An arginine next to the C terminus marks the binding site on the target, a DUF3791 domain-containing protein from Bacteroidales. The binder is an antibody Fv. All structures and outcomes described here are computational predictions, and none comes from an assay.

Target sequence: MSRDKYNMLQYTVALVSEFSAHFGISQQQALNYLVRFKGLAHLEEFYNILHTHSFNDSIDALAKVCRNNGGRL

Starting Fv: VH: EVQLQQSGPELVKPGASVKISCKASGYTFTNYLMNWVKQSHGKNLEWIGLILSNLGFTRYNQKFKGKATLTVDKSSRTAYMELLSLTSEDSAVYYCARDDIEETYFPVWGAGTTVTVSS VL: DIQMTQTTSSLSASLGDRVTISCRASQDISNDLHWYQQKPDGTVNLLIFYASNLQSGVPSRFSGSGSGTDYSLTISNLEQEDIATYFCQQTKDFPDTFGGGTKLEIK

Computed backbone of the complex, before any changes:
């Protein structure tokens, strides 16, 4: 596993946890939601930008991507 | 058994407001979304919006912003929709319907609440 | 908004018939299409989710098909209890939108 992939995985875990807290849903629900509605795919594609933003800004971006892909949050 | 029990029919005057309720039972209320749907003329269905039962996060159809307000009371496991500034165009049957956060279809619906705005 | 069209607003058929109800979207909805049955008393039941998946407890004579913009609900071996209005719903893009409904009557 490359250093960049490891750092992305660590950021992903933190962001899923913050997404979970933001909406008041379980971490399992947050993970399933982000996978289902392409939020995780977006995070992987744009990690280099997202990890430089606040968690709130990154959560807003992920939520918008999910909404554009059928997500209801 | 999962059930959504809606409040009874409402007869209201133009310009007034009305608040209708949807009481949930048989599931963990805070883990689901509650949707509201308007049915006009016994036929046309329109999605009004949704509310996340835990923290009250809401999304609205733009058409209903300013008309409908969605709230929840977790202690009574009840979702509410308030309709403001009623006109005859608001006369309809209003349904609540539950979905999972990870899904987009509505497996459970209330029986509907008829709102009649008298002219 | 994505427009959902059910061109047949009412349909009459005989017991035992096979009927097909169509639903067309104004753009590709990638199988984010659900079918509901509304009984004459107003009761609404989910029949099919994601175009072709049968909801638990729904009789197997109901089936869904289609992709892209064109979707269908098929009822084989029509029964008296199938008197209802049938609605499609898309959930690909907000807001959710519904077709205008197809009322099924039995001769």
């Amino acid at each position: 596993m490359s250093r960049d992939k490891y750092n992305m995985l660590q950021y992903t875990v933190a962001l899923v946890s913050e997404f979970s807290a933001h909406f008041g849903i379980s971490q399992q629900q947050a993970l399933n939601y982000l996978v289902r509605f392409k939020g995780l795919a977006h995070l992987e594609e744009f990690y280099n930008i997202l990890h430089t933003h606040s968690f709130n800004d990154s959560i807003d971006a992920l939520a918008k991507v999910c909404r554009n892909n059928g997500g209801r949050l | 058994e999962v059930q959504l029990q809606q409040s009874g029919p409402e007869l209201v005057k133009p310009g007034a407001s009305v608040k209708i309720s949807c009481k949930a039972s048989g599931y963990t209320f805070t883990n689901y979304l509650m949707n509201w749907v308007k049915q006009s003329h016994g036929k046309n269905l329109e999605w009004i919006g949704l509310i996340l039962s835990n923290l009250g996060f809401t999304r609205y159809n733009q058409k209903f912003k300013g008309k409908a307000t969605l709230t929840v009371d977790k202690s009574s496991r009840t979702a509410y929709m308030e309709l403001l500034s009623l006109t005859s165009e608001d006369s309809a049957v209003y349904y609540c319907a539950r979905d999972d956060i990870e899904e987009t279809y509505f497996p459970v619906w209330g029986a509907g609440t008829t709102v009649t705005v008298s002219s | 908004d994505i427009q959902m069209t059910q061109t047949t607003s009412s349909l009459s058929a005989s017991l035992g018939d096979r009927v097909t109800i169509s639903c067309r979207a104004s753009q590709d909805i990638s199988n984010d299409l659900h079918w509901y049955q509304q009984k004459p008393d107003g009761t609404v039941n989910l029949l099919i989710f994601y175009a072709s998946n049968l909801q638990s407890g729904v009789p197997s004579r109901f089936s869904g098909s289609g992709s892209g913009t064109d979707y269908s609900l098929t009822i084989s071996n029509l029964e008296q209890e199938d008197i209802a209005t049938y609605f499609c719903q898309q959930t690909k893009d907000f807001p959710d939108t519904f077709g205008g409904g197809t009322k099924l009557e039995i001769k």

Heavy and light chain residues carry the prefixes H: and L: and are numbered sequentially along each chain, while target residues have no prefix. The arginine, R72, lies in a terminal loop, where it forms salt bridges with H:D99 and L:D96. Beside it is a hydrophobic surface of F23, I25, Y33 and L73, covered by CDR-H2 and CDR-H3, with R36 on an adjoining helix. The starting Fv serves as the initial running best.

The predicted affinity of H:N35I+H:L55M+H:R59W+L:D93E comes out far behind the running best. The mutations remove the hydrogen-bonding amide of H:N35 from R72, alter the side chain against F23 and G24, and replace H:R59, which bonds to the G71 backbone despite lying near the like-charged R67. L:D93 has no steady contact to lose. The variant cannot be placed reliably, and no single mutation can be blamed.

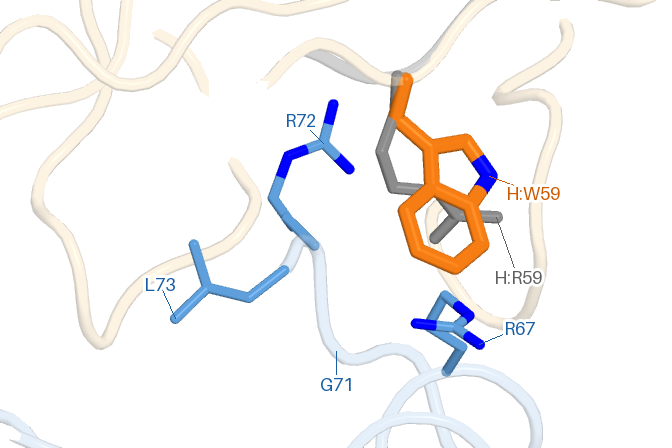
H:R59W, overlaid on the earlier pose, near R67, G71, R72 and L73, with the old side chain gray, the new one orange and target residues blue. Here and below, any dashes link polar atoms that lie close in one sampled model; only those that persist from model to model count as bonds in the text.

H:L33I+H:I101L+L:D93N+L:D96Y is predicted to destabilize the complex. Branching shifts both at H:L33, which rests against R72, and at H:I101, which sits among I25, Y33 and L73. The tyrosine also takes away a carboxylate paired with R72. Lost charge pairing and poorer fit are both plausible causes, but the new pose is too uncertain to show either.

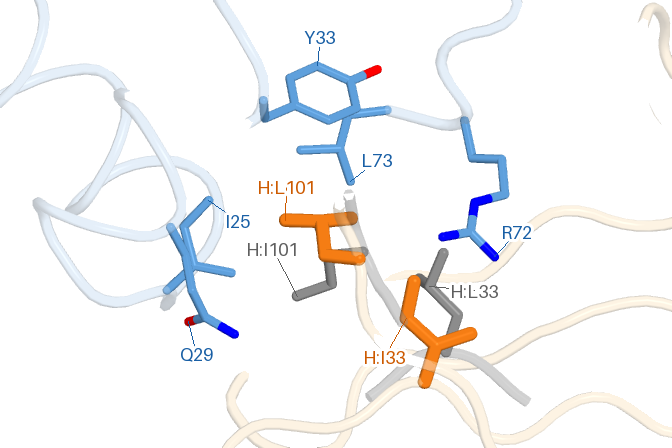
H:I101L and H:L33I with I25, Q29, Y33, R72 and L73.

H:D99Y is computed to be strongly affinity-reducing. This CDR-H3 aspartate pairs with the guanidinium of R72, whereas tyrosine is neutral and much larger. Although no dependable pose emerges, the mutation stands alone, which suggests that the position needs its charge, its small size or both.

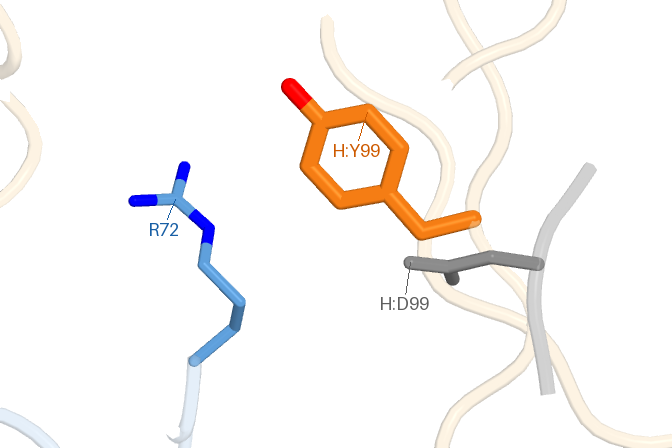
H:D99Y beside R72.

Introducing H:N35D+H:E102D+L:D32V+L:Y50F gives essentially no shift in predicted binding. H:D35 turns a hydrogen bond with R72 into a salt bridge, and H:D102 trades contact with N32 for a backbone hydrogen bond with R36. Meanwhile L:F50 still lies against R36 but lacks the hydroxyl that bonded to it, and L:V32 gives up a faint contact with the same residue. Gains and losses may cancel, and the variant is not kept.

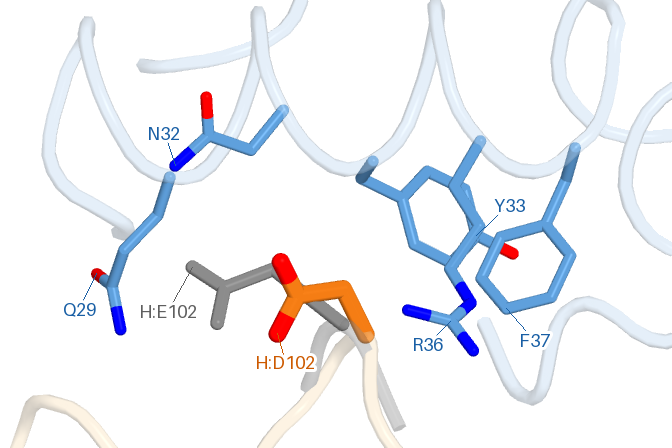
H:E102D with Q29, N32, Y33, R36 and F37.

In modelled affinity, H:T104D falls behind the running best. The CDR-H3 threonine fits against F37 and R72. Aspartate might seem a natural partner for an arginine, but it lacks the methyl group and would put a charge beside an aromatic ring. That cost is an inference, since the pose is unresolved.

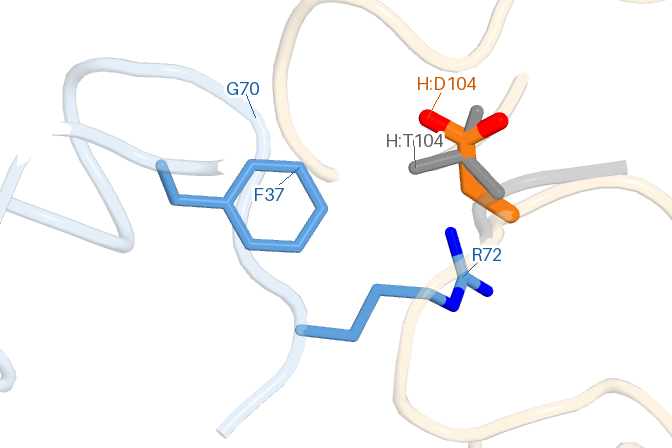
H:T104D with F37, G70 and R72.

The predicted outcome of H:I101Y is a greatly destabilized complex. Isoleucine offers a compact, branched surface to I25, Y33 and L73. A rigid ring with a polar tip is probably too large for that space, though the model offers no trustworthy arrangement of the new contacts.

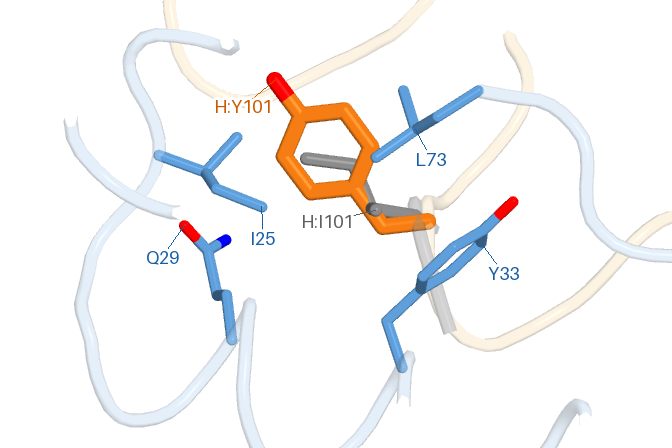
H:I101Y with I25, Q29, Y33 and L73.

H:L55D+L:D32G+L:Y50F+L:D96A is predicted to be affinity-reducing, and its pose is uncertain. An acid replaces the leucine against F23 and G24, the light chain loses side-chain groups near R36, and alanine cannot keep the salt bridge to R72. L:Y50F has already appeared in a neutral variant, so suspicion falls more on the other mutations.

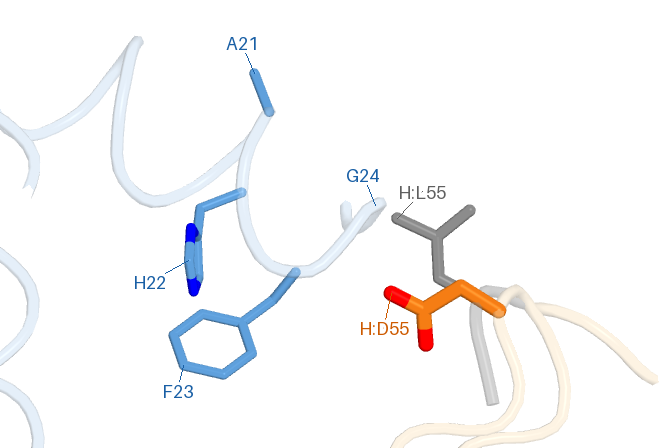
H:L55D with A21, H22, F23 and G24.

With H:L33F+H:L55F+H:F106V+L:T91I, predicted binding declines. Aromatic rings replace the leucines against R72 and against F23 and G24, while the other mutations alter residues that only graze the terminal loop. Crowding is possible, but without a settled pose the contacts cannot explain the result.

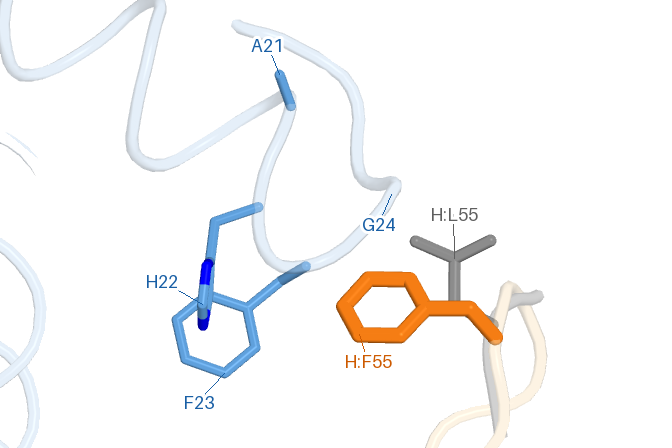
H:L55F, overlaid on the earlier pose, with A21, H22, F23 and G24.

The computed affinity of H:L33E+H:I101F+H:E103G+L:T91N comes out far below the running best. Nonpolar contact with R72 gives way to an acid, H:E103 loses the carboxylate that pairs with R36, and a marginal light chain contact changes. The phenylalanine at H:101 may repeat the crowding suspected for tyrosine, but the variant has no reliable placement and the effects cannot be separated.

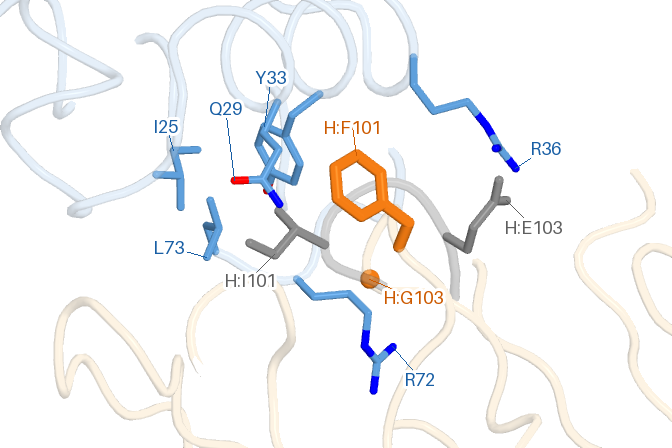
H:I101F and H:E103G, overlaid on the earlier pose, with I25, Q29, Y33, R36, R72 and L73.

H:L52M+H:R59Y+H:D99S+H:I101M destabilizes the modelled complex. Flexible methionines replace branched residues on the hydrophobic surface around I25, and tyrosine replaces the arginine that bonds to G71. Serine at H:99 is small but cannot form the salt bridge with R72. The loss fits a need for charge there, though the accompanying mutations and an ill-defined pose leave this open.

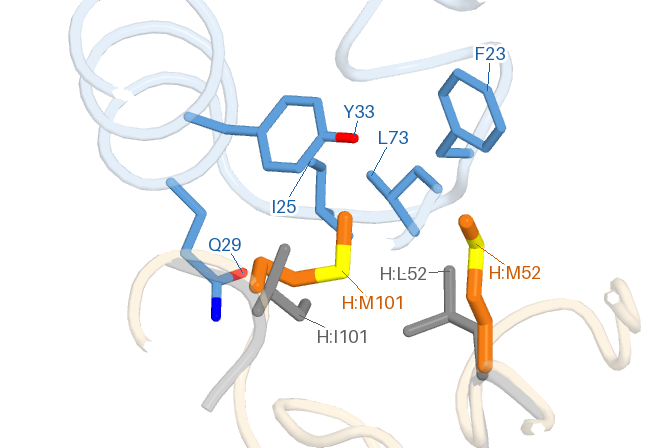
H:I101M and H:L52M, overlaid on the earlier pose, with F23, I25, Q29, Y33 and L73.

L:K92R is predicted to be affinity-enhancing. The CDR-L3 lysine only brushes G70, whereas arginine lies against N69 and hydrogen bonds to its backbone. N69 ends a helix, where carbonyls are often free to accept bonds, and the broad guanidinium probably reaches one more readily than the lysine amine does. This variant becomes the running best.

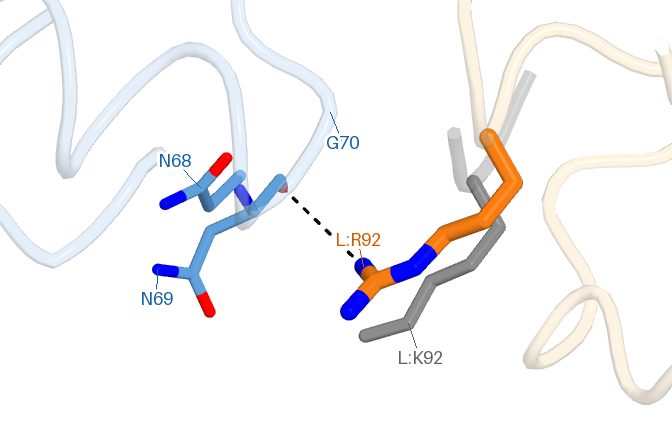
L:K92R with N68, N69 and G70.

Introducing L:R92H lowers predicted binding. Histidine loses both the hydrogen bond and the packing at N69, leaving only a glancing contact with G70, much as lysine had. The position appears to need the reach and shape of arginine, which is retained.

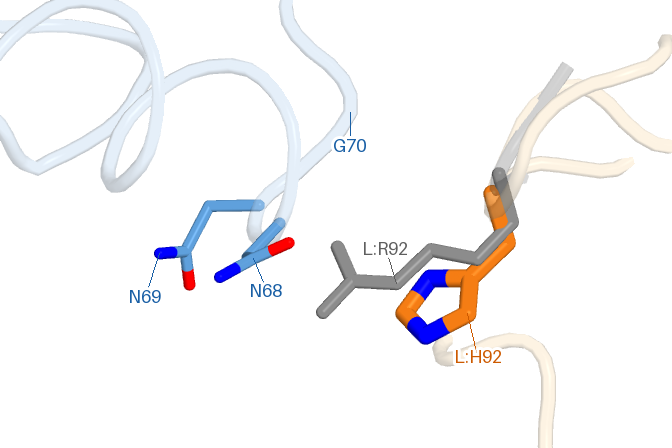
L:R92H with N68, N69 and G70.

The predicted affinity of H:N35I+H:L52I+H:F106L+L:F94L comes out about even with the running best. H:I35 and H:L106 lose contact with R72, while L:L94 stays against it. H:I52 adds L73 to its contacts with F23 and I25, but H:F57 and H:I101 let go of L73, and H:L55 of F23. New hydrogen bonds from H:R59 and H:T104 to the terminal loop may compensate. The hydrogen bond from H:N35 seems dispensable in this setting, but the variant is not carried forward.

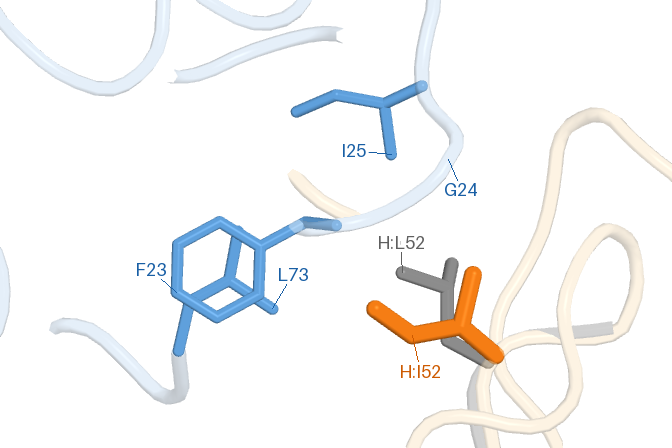
H:L52I with F23, G24, I25 and L73.

H:I101M is computed to destabilize the complex. Methionine still reaches I25 and L73 but loses Y33, and a new contact between L:F94 and R67 does not make up for it. Together with the tyrosine result, this suggests that the site selects for the shape of isoleucine as well as its hydrophobicity.

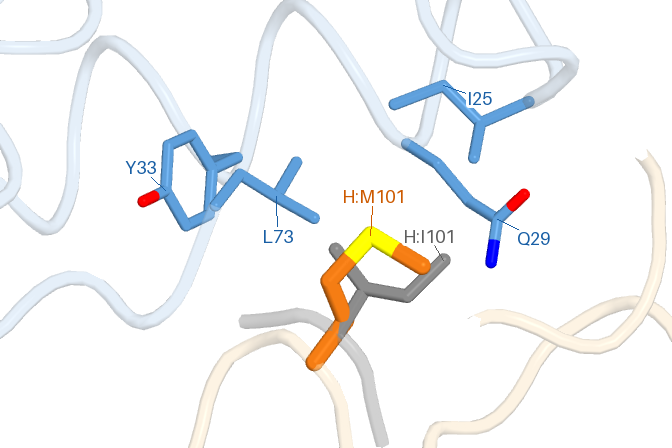
H:I101M with I25, Q29, Y33 and L73.

H:S53P+H:N54S+H:E102D+H:E103Q is affinity-enhancing in the prediction. H:S54 hydrogen bonds to the backbone of both F23 and G24, where asparagine bonded only to G24. H:P53 makes no steady contact but may stiffen CDR-H2. H:D102 keeps N32 and adds a backbone hydrogen bond with R36. H:E103, only loosely near R36 and R72 in the running best, becomes a glutamine that skims F37. H:L52 loses its contacts with F23 and I25. No mutation can be credited alone, and all are carried into the new running best.

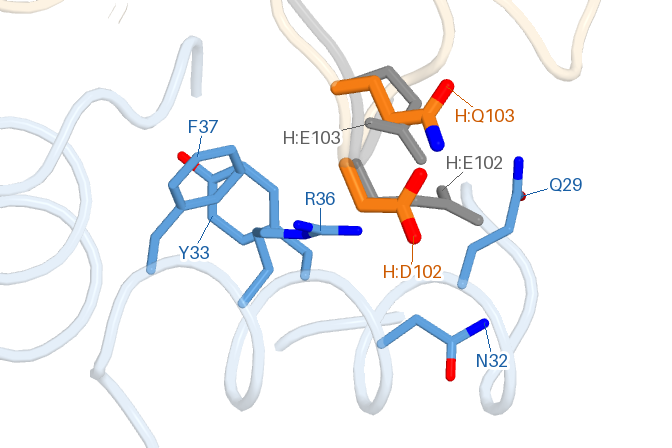
H:E102D and H:E103Q with Q29, N32, Y33, R36 and F37.

Introducing H:D102N leaves predicted binding about the same. The amide stays against N32 and exchanges the hydrogen bond with R36 for packing against Y33 and a bond to its backbone. A negative charge therefore seems unnecessary here. Aspartate stays in the running best.

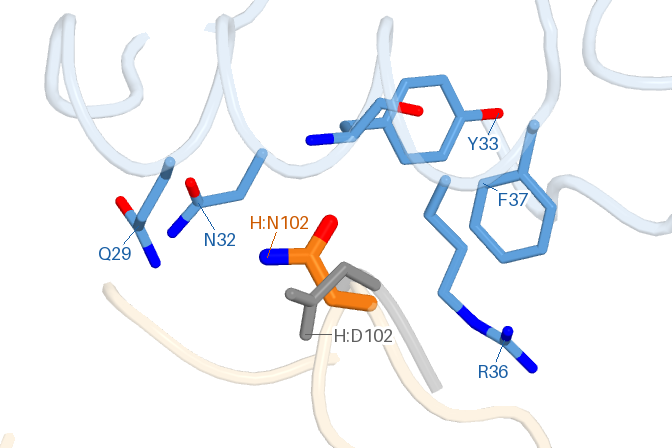
H:D102N with Q29, N32, Y33, R36 and F37.

The modelled affinity of H:F57W trails the running best. The CDR-H2 phenylalanine lies against F23 and L73, but tryptophan holds no steady contact with the target, probably because the larger ring cannot settle into the same space. H:L52 regains F23 without offsetting the loss.

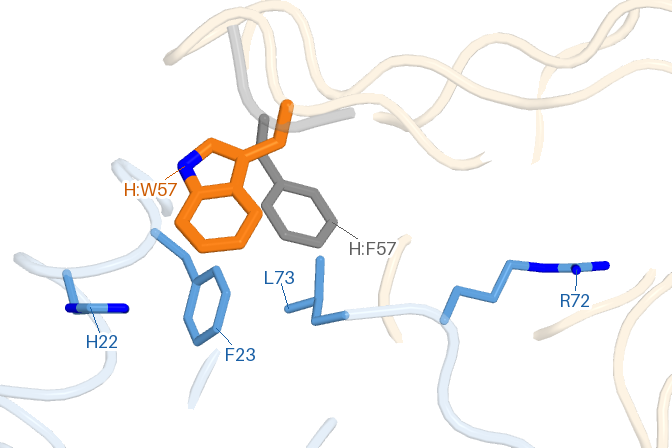
H:F57W with H22, F23, R72 and L73.

H:L55R is predicted to stabilize the complex. Arginine keeps the leucine's contacts with F23 and G24 and adds a hydrogen bond to the backbone of A21, while H:L52 regains I25 and H:D102 gains Y33. Its aliphatic stem probably stands in for leucine as the guanidinium reaches a carbonyl near the helix end, much as at L:92. The mutation is kept.

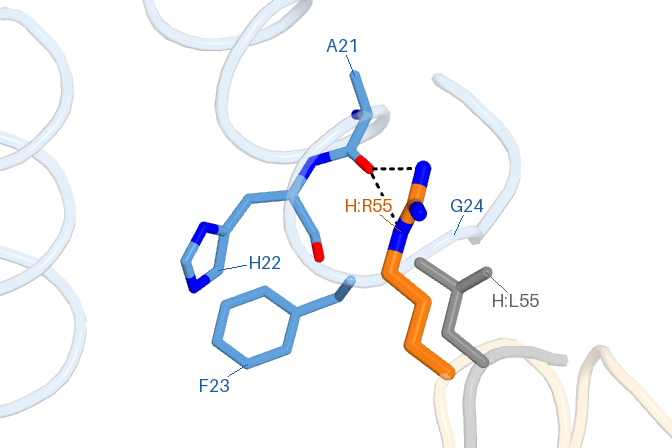
H:L55R with A21, H22, F23 and G24.

The best design overall is thus H:S53P+H:N54S+H:L55R+H:E102D+H:E103Q+L:K92R. Its interface is modelled with confidence, and its predicted binding is far better than that of the starting Fv.

Final Fv: VH: EVQLQQSGPELVKPGASVKISCKASGYTFTNYLMNWVKQSHGKNLEWIGLILPSRGFTRYNQKFKGKATLTVDKSSRTAYMELLSLTSEDSAVYYCARDDIDQTYFPVWGAGTTVTVSS VL: DIQMTQTTSSLSASLGDRVTISCRASQDISNDLHWYQQKPDGTVNLLIFYASNLQSGVPSRFSGSGSGTDYSLTISNLEQEDIATYFCQQTRDFPDTFGGGTKLEIK

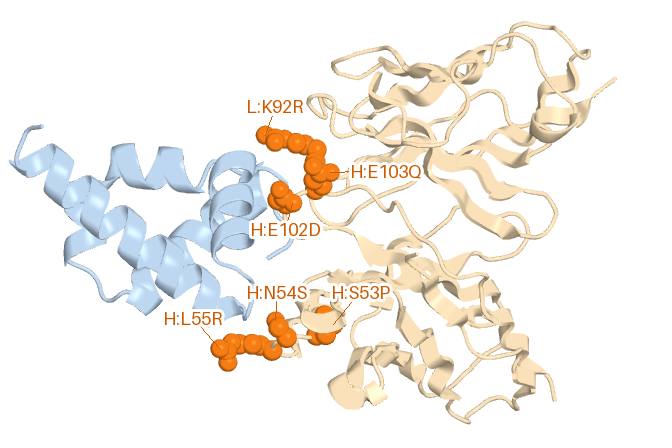
The final complex, with the target pale blue, the binder pale orange and side chains that differ from the start as orange spheres.

The predictions favor a binder that holds R72 with aspartates at H:99 and L:96, although L:96 was only changed alongside other positions. On the hydrophobic surface they favor isoleucine at H:101 against I25, Y33 and L73, phenylalanine at H:57 against F23 and L73, and threonine at H:104 against F37 and R72. Around this core they favor hydrogen bonds to the target backbone, from arginines at L:92 and H:55 to N69 and A21 and, less certainly, from serine at H:54 to F23 and G24. H:102 accepts either aspartate or asparagine. They argue against removing the acids that pair with R72, putting larger rings at H:57 or H:101, replacing the branched H:101 with methionine, and placing an acid at H:104.